# Fitting a helical minibinder to ribosomal protein uL23

How does a helical protein grip a surface where oily side chains lie among charged groups and exposed backbone? It has to cover the oily parts while finding partners for any polar groups it takes away from water. That is the problem posed by large ribosomal subunit protein uL23 from *Borrelia garinii* subsp. *bavariensis*.

The target sequence: MKAYDIIVSPMLTEKTNTQRESINVYVFKVNKRANKKEVGAAIKELFNVTPVSCNLLNIKSKAKVVVSRRGYPIGKGKTSSWKKAYVYLKKEDKIDIF

The starting binder, 80 residues long: GEEEEEEEDALEVERLKREFEEVIRELASISASLEKQAKILYHYLDNVMKIEDPRERRQAIEFHKRRLRKFRREIRRARQ

Predicted complex (target, then binder):
Amino acid sequence: MKAYDIIVSPMLTEKTNTQRESINVYVFKVNKRANKKEVGAAIKELFNVTPVSCNLLNIKSKAKVVVSRRGYPIGKGKTSSWKKAYVYLKKEDKIDIF
Amino acid sequence: GEEEEEEEDALEVERLKREFEEVIRELASISASLEKQAKILYHYLDNVMKIEDPRERRQAIEFHKRRLRKFRREIRRARQ
Repeated sequence: MKAYDIIVSPMLTEKTNTQRESINVYVFKVNKRANKKEVGAAIKELFNVTPVSCNLLNIKSKAKVVVSRRGYPIGKGKTSSWKKAYVYLKKEDKIDIF
Repeated sequence: GEEEEEEEDALEVERLKREFEEVIRELASISASLEKQAKILYHYLDNVMKIEDPRERRQAIEFHKRRLRKFRREIRRARQ
């Protein structure tokens, strides 16, 4: 898996901004199939820093109700899930796109 | 409503893509490091409209705008 396939997107919320500024933790949306080792390697390849550690969390999206033409519920549509990665860096390191 | 916000965000993302393309070309002769940063951000700009939460999507747009302004400042400094 290529590095961009592993590191799908930075997460850019106020909470993640605070975590980055206060404790030097970078939060990314990552491929569901990626493991810690792959995430760490992708971060090194893209941003030229070696993480101290990476913590991964599985996140489920909301279920969607699928309805018939007549409006009756007939089941739930497919949900997508994704992984959130918390990438911890040394105090002196940073990811420079931020 | 929500549909109007999504359409406005889509237009802004397309504008940002064009501006990033311009900035990347200018940075190519100024700083390899800044050019790389801009290319990475340009890549992730393709994923902004895939963000389901409208607030999170707008925050990503504002982030890219702030980074674009920084790149433009660096370009101006290099030309002085």

All structures and binding outcomes here are a computer model's predictions, not measurements.

At the start, the binder's second helix lays Ile40 against target Phe47 and Ile97, and Tyr44 across target Tyr4 and the stretch from Ile7 to Pro10. Its third helix brings Phe63 to target Leu12 and Phe98. Every edit is to the binder, and each design is made from and compared with the best design so far.

## The helix faces

The first design puts leucine in place of both Arg55 and Glu56, early in the third helix. Computed binding goes down sharply. Arg55 originally forms a salt bridge with target Glu14, and Glu56 rests on target Thr13. With the leucines, the model finds no reliable placement for the binder. Losing the charge pair may contribute, but the two edits cannot be separated.

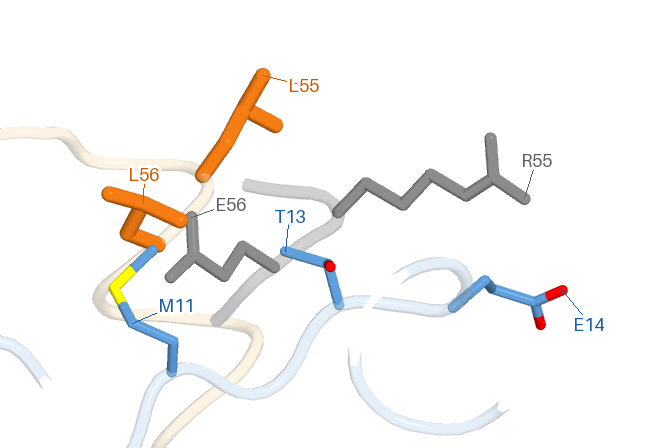
Leucine in place of Arg55 and Glu56 near target Met11, Thr13 and Glu14, with old side chains gray, new ones orange and target residues blue. Each close-up shows one of several predicted models, with close polar atoms joined by dashes; only those that persist from model to model count as bonds in the text.

With threonine in place of Tyr44 and histidine in place of Phe63, the design is far less likely to bind, by the model. No dependable complex emerges. Each helix gives up a large ring that covers nonpolar target surface, and the smaller, polar replacements probably cannot supply that cover.

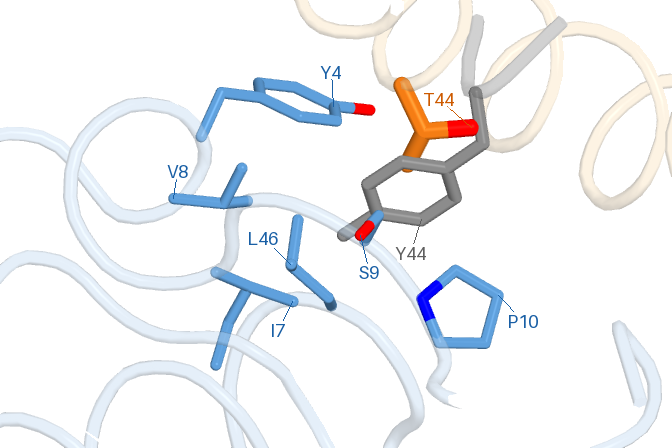
Threonine in place of Tyr44, with target Tyr4, Ile7, Val8, Ser9 and Pro10.

Next come tyrosine in place of His43, methionine in place of Tyr44 and, on the third helix, tyrosine in place of His64. The calculation disfavors the set. Tyr43 still meets target Tyr4, and Tyr64 only grazes target Val8. Met44 touches target Ser9 and Ile97 but lacks the old tyrosine's hydrogen bond to the target's Ile7 backbone. The binder shifts, and its Lys36 loses a hydrogen bond to the backbone of target Leu46.

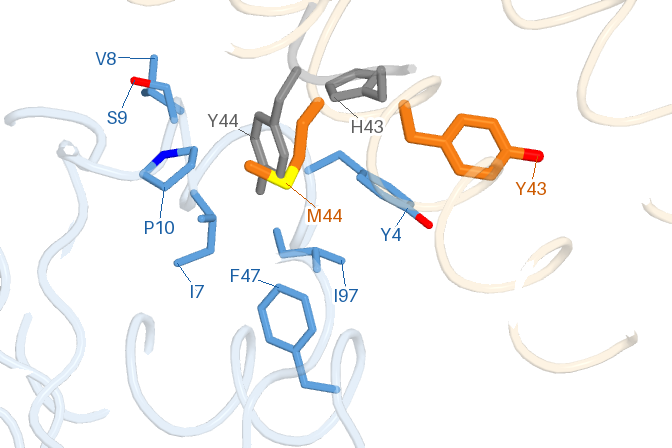
Tyrosine in place of His43 and methionine in place of Tyr44, near target Tyr4, Ile7, Ser9 and Ile97.

Arginine in place of His43, alone, is computed to be strongly unfavorable. The histidine lies against target Tyr4, whereas the arginine version cannot be placed with confidence. A longer, charged side chain may be hard to accommodate with the neighboring binder residues as they stand.

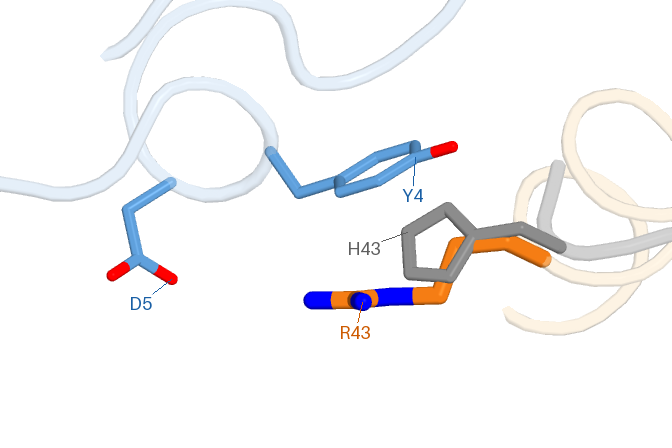
Arginine in place of His43, beside target Tyr4 and Asp5.

Earlier in the second helix, glutamate in place of Lys36 sends computed binding far down. Lysine can donate a hydrogen bond to the backbone of target Leu46, and a carboxylate cannot. That may be part of the reason, though the model gives no trustworthy structure to inspect.

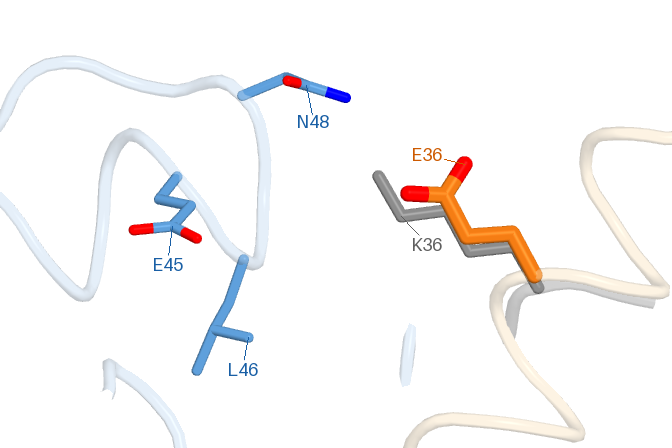
Glutamate in place of Lys36, with target Glu45, Leu46 and Asn48.

Tyrosine in place of His43, now by itself, is disfavored by the calculation. Either ring leans on target Tyr4, so the contacts do not explain the difference.

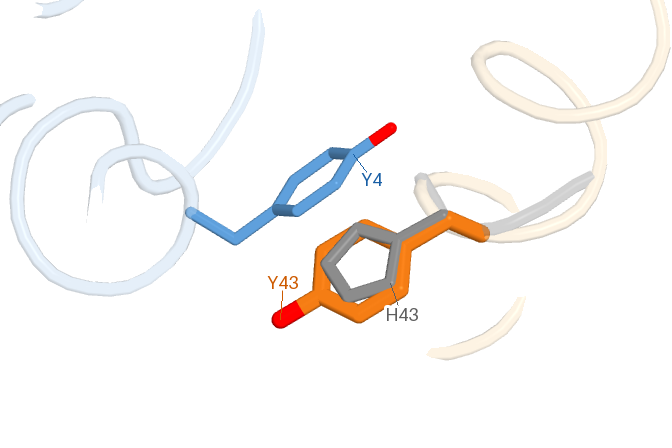
Tyrosine in place of His43, next to target Tyr4.

Pairing tyrosine in place of His43 with methionine in place of Tyr44 makes the design less likely to bind, by the model. Position 44 trades its broad footprint and backbone hydrogen bond for contact with target Ile97 alone. As the binder shifts, its Asn47 gains a hydrogen bond to the backbone of target Tyr4, but Lys36 and Arg55 lose their links to target Leu46 and Glu14. The gains apparently fall short of the losses.

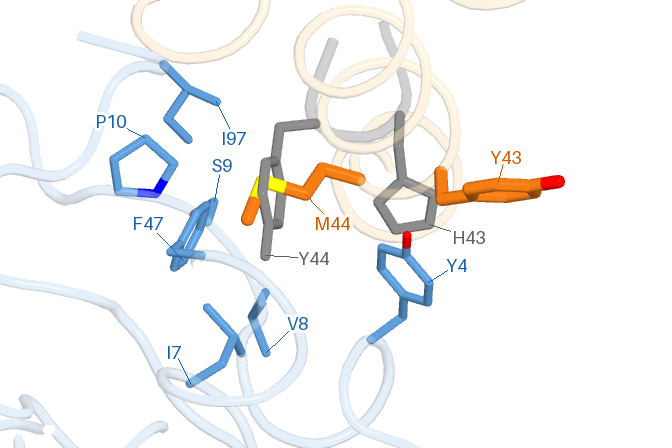
Tyrosine in place of His43 and methionine in place of Tyr44, among target Tyr4, Pro10, Phe47 and Ile97.

On the third helix, valine in place of Phe63 and leucine in place of Arg67 are heavily disfavored by the calculation. Both original residues touch target Phe98, and Phe63 also covers target Leu12. The edited binder has no convincing docked position, perhaps because shorter side chains cannot reach this patch, however oily they are.

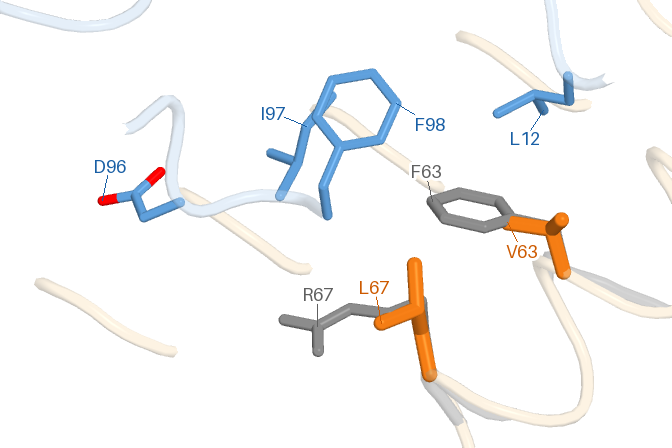
Valine in place of Phe63 and leucine in place of Arg67, overlaid on the earlier design's pose near target Leu12, Ile97 and Phe98.

Back on the second helix, arginine in place of His43 comes with leucine in place of Tyr44. Computed binding goes up, and this becomes the best design so far. Arg43 lies along target Tyr4, while Leu44 keeps to target Tyr4 and Ile7. The binder moves so that its Asn47 hydrogen-bonds to the backbone of both residues and touches target Val8. In exchange, Lys36, Ile40 and Arg55 let go of target Leu46, Ile97 and Glu14, respectively.

Since Arg43 alone is strongly disfavored, its effect depends on its neighbor. The smaller leucine plausibly lets the helix settle where both arginine and asparagine fit.

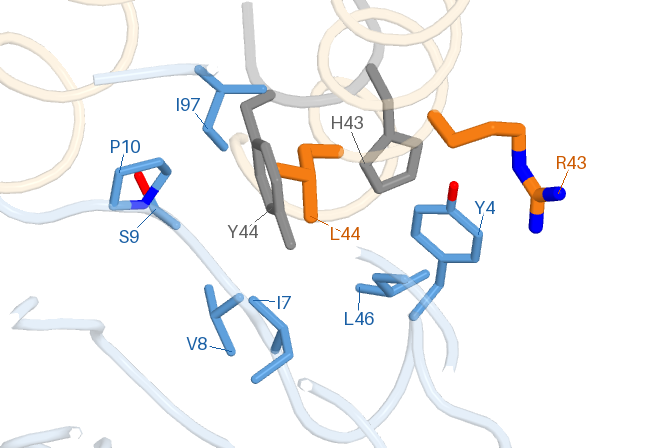
Arginine in place of His43 and leucine in place of Tyr44, with target Tyr4, Ile7 and Val8.

## Around the target's Pro10 and Ile97

With Arg43 and Leu44 carried forward, the next design has glutamine in place of Lys50 and tyrosine in place of Phe63. It is much less likely to bind, by the model. Position 50, at the end of the second helix, has no lasting contact either way. Tyr63 keeps the ring's hold on target Pro10 and Leu12 and adds a hydrogen bond to the backbone of target Ile97, while binder Arg67 loses its own bond there. The new hydroxyl may be displacing a more useful partner.

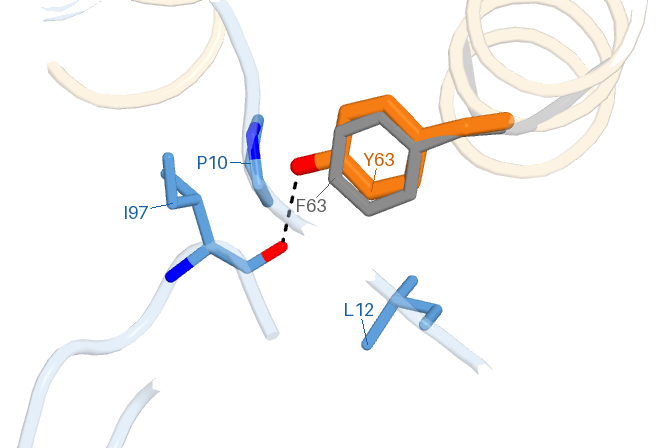
Tyrosine in place of Phe63, with target Pro10, Leu12 and Ile97.

Phenylalanine in place of Leu44, together with aspartate in place of Glu56, is computed to be unfavorable. Either acid at position 56 forms a salt bridge with target Lys29. Phe44 touches much more than leucine does, reaching target Pro10, Phe47 and Ile97, but binder Asn47 loses its hydrogen bond to the target's Ile7 backbone. The ring's bulk may disturb the polar fit one helical turn away.

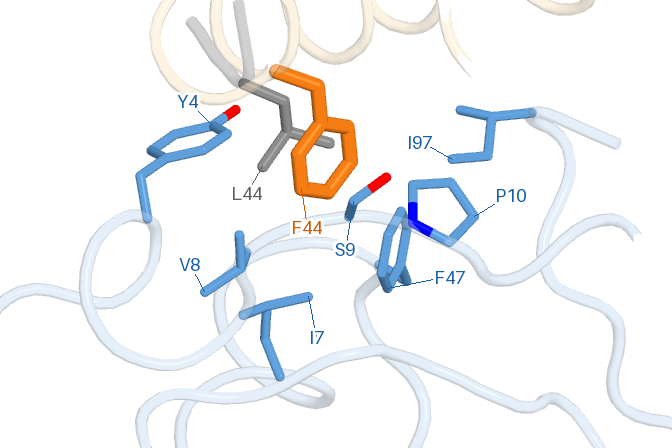
Phenylalanine in place of Leu44, among target Tyr4, Ile7, Pro10, Phe47 and Ile97.

## The connecting loop and the rim

Proline in place of Glu52, in the loop between the two helices, leaves computed binding about the same. The glutamate brushes target Lys78 and Ser81, and the proline skims target Ser61, Lys78 and Ser80. Binder Ile51 gains contact with target Lys29. Position 52 seems too peripheral to matter much, and the edit is not kept.

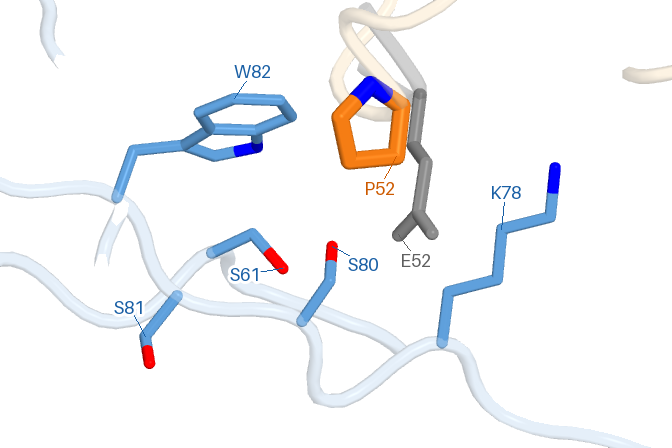
Proline in place of Glu52, near target Ser61, Lys78, Ser80 and Ser81.

Another design combines asparagine in place of Ser33, aspartate in place of Glu56 and methionine in place of Arg66. The calculation favors it, and all three edits carry forward. Position 33, on the second helix, only grazes target Asp96 before and after. On the third helix, Met66 just reaches target Leu12, where arginine has no stable contact, and Asp56 keeps the salt bridge to target Lys29.

Elsewhere, binder Ile51 meets that lysine and binder Gln59 hydrogen-bonds to the backbone of target Leu12. The shorter acid may draw this region closer, but no single edit can take the credit.

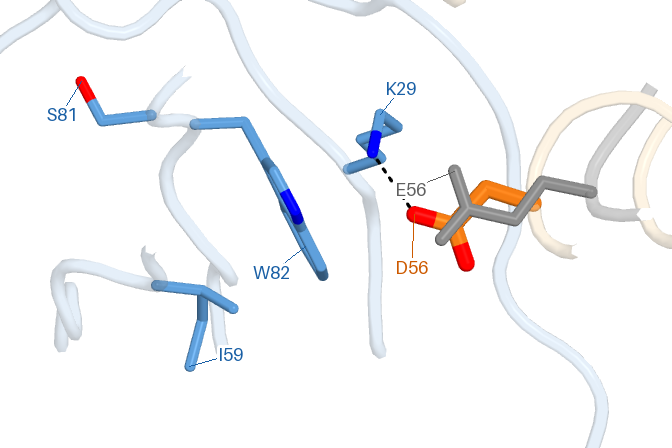
Aspartate in place of Glu56, with target Lys29, Ile59, Ser81 and Trp82.

Leucine in place of Ile51, in the loop, makes the design more likely to bind, by the model, and it is now the best design so far. Isoleucine touches target Val8 and Lys29, whereas leucine touches target Val8 and Trp82. Binder Asp56 now nestles against that tryptophan and hydrogen-bonds to it, and binder Gln59 switches its hydrogen bond from the target's Leu12 backbone to its Lys29. The two isomers differ only in where they branch, so shape probably organizes this small polar network.

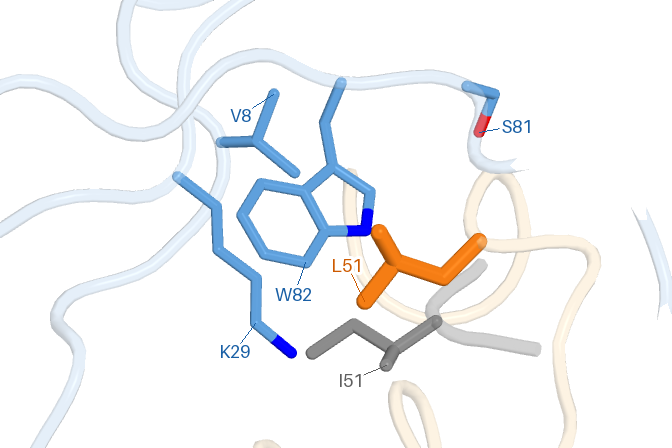
Leucine in place of Ile51, with target Val8, Lys29 and Trp82.

Restoring serine in place of Asn33 is computed to be roughly neutral, so Asn33 stays. Both residues make only glancing contact with target Asp96, and binder Leu51 slips off target Trp82 without evident cost. This suggests that Asn33 contributes little to the earlier three-edit gain.

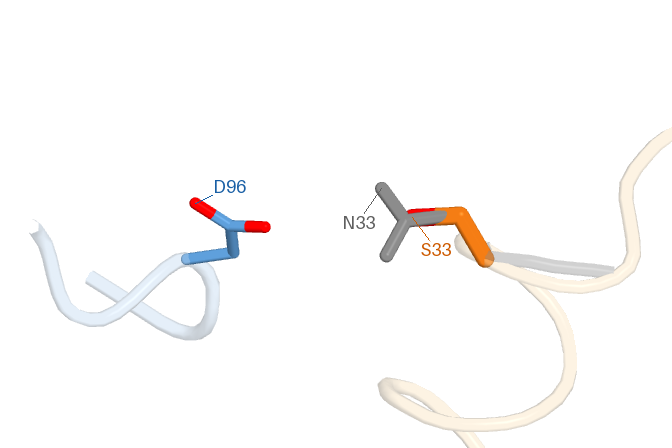
Serine in place of Asn33, beside target Asp96.

## The patches at the target's Tyr4 and Lys29

With glutamine in place of Arg43 and phenylalanine in place of Leu44, computed binding drops steeply. Gln43 still rests on target Tyr4, and Phe44 again spreads as far as target Phe47 and Ile97. Binder Asn47 gains a hydrogen bond to the backbone of target Val8, but binder Leu51 loses contact with that valine. The larger ring, the lost charge or both could be responsible.

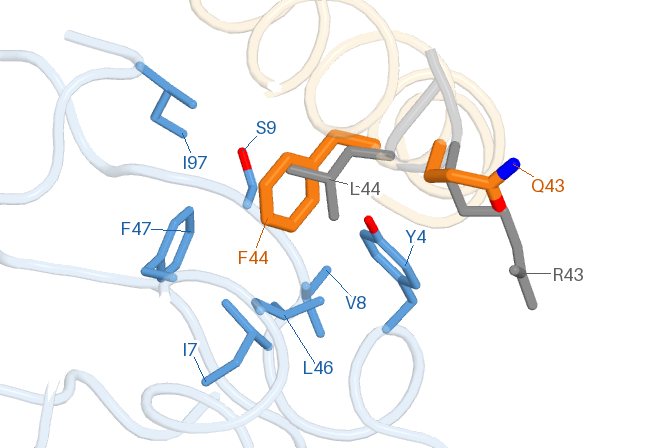
Glutamine in place of Arg43 and phenylalanine in place of Leu44, near target Tyr4, Val8, Phe47 and Ile97.

Leucine in place of Arg43, histidine in place of Asp56 and valine in place of Arg67 are strongly disfavored by the calculation. In the best design so far, Arg43 covers target Tyr4, Asp56 engages target Lys29 and Trp82, and Arg67 hydrogen-bonds to the backbone of target Ile97 and Phe98. Histidine lacks the negative charge and valine's side chain cannot donate hydrogen bonds. The model settles on no clear arrangement, and each edit's share is unknown.

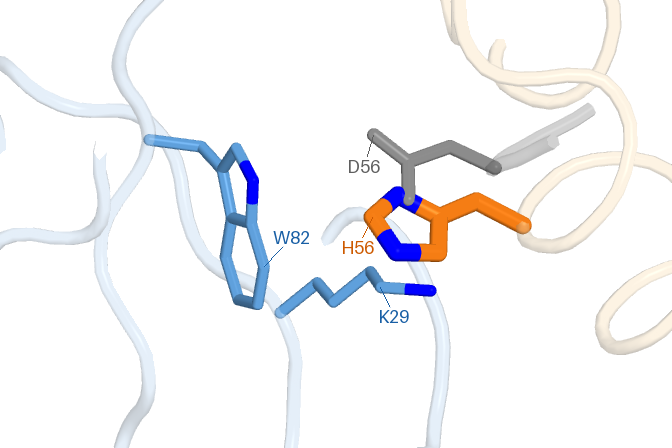
Histidine in place of Asp56, with target Lys29 and Trp82.

A design with phenylalanine in place of Leu44, glutamate in place of Arg55 and glutamate in place of Asp56 is far less likely to bind, by the model. Glu55 removes a positive charge near target Lys64 but finds no steady partner. Glu56 keeps the salt bridge to target Lys29 and loses target Trp82. Phe44 spreads widely, while binder Asn47 trades its backbone partner at target Ile7 for Val8. Binder Gln37 and Leu51 come away from target Ile97 and Val8. These losses seem to outweigh any relief from repulsion.

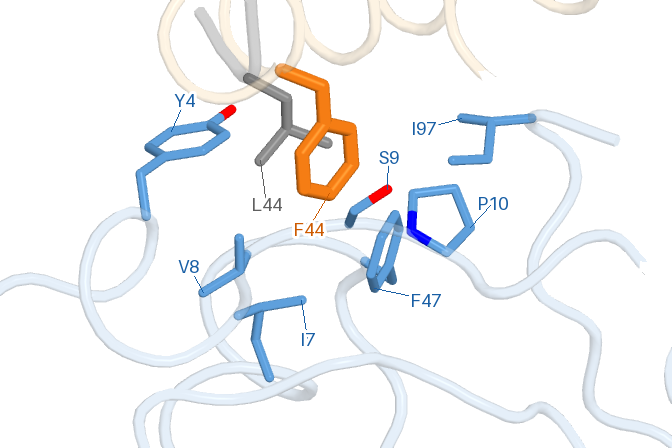
Phenylalanine in place of Leu44, with target Tyr4, Ile7, Val8, Phe47 and Ile97.

## The whole interface

The best design overall carries Asn33, Arg43, Leu44, Leu51, Asp56 and Met66, and its computed binding is far above that of the starting binder.

Its sequence: GEEEEEEEDALEVERLKREFEEVIRELASISANLEKQAKILYRLLDNVMKLEDPRDRRQAIEFHKMRLRKFRREIRRARQ

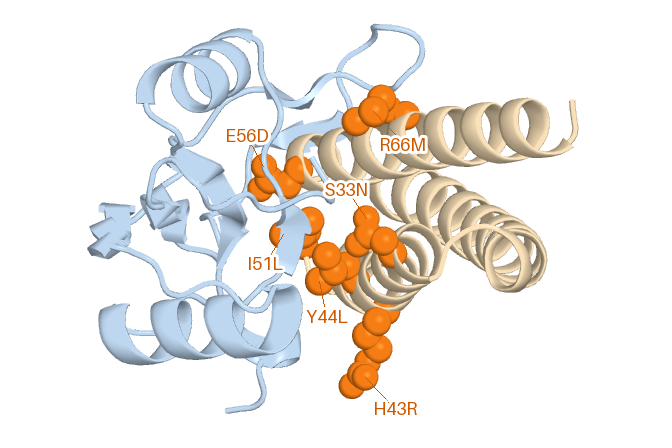
The final complex, with the target pale blue, the binder pale orange and side chains that differ from the start as orange spheres.

On the binder's second helix, the predictions favor a compact leucine at 44 paired with arginine at 43, both against target Tyr4. An amide at 47 satisfies the backbone of target Tyr4 and Ile7. Nonpolar Ile40 and Leu41 cover target Phe47 and Ile97, with Gln37 alongside.

In the loop and third helix, they favor leucine at 51 against target Val8, a short acid at 56 for target Lys29 and Trp82, and glutamine at 59 for the same lysine. Phenylalanine at 63 covers target Pro10 and Leu12, and arginine at 67 bonds to the backbone at the target's C-terminus.

The predictions argue against arginine or tyrosine at 43 while Tyr44 remains. They also disfavor designs with phenylalanine or methionine at 44, a replacement for Phe63 or an aliphatic residue at 67, though those edits appear only in combinations. At this site, touching more surface appears to count for less than a nonpolar fit that leaves the neighboring hydrogen bonds intact.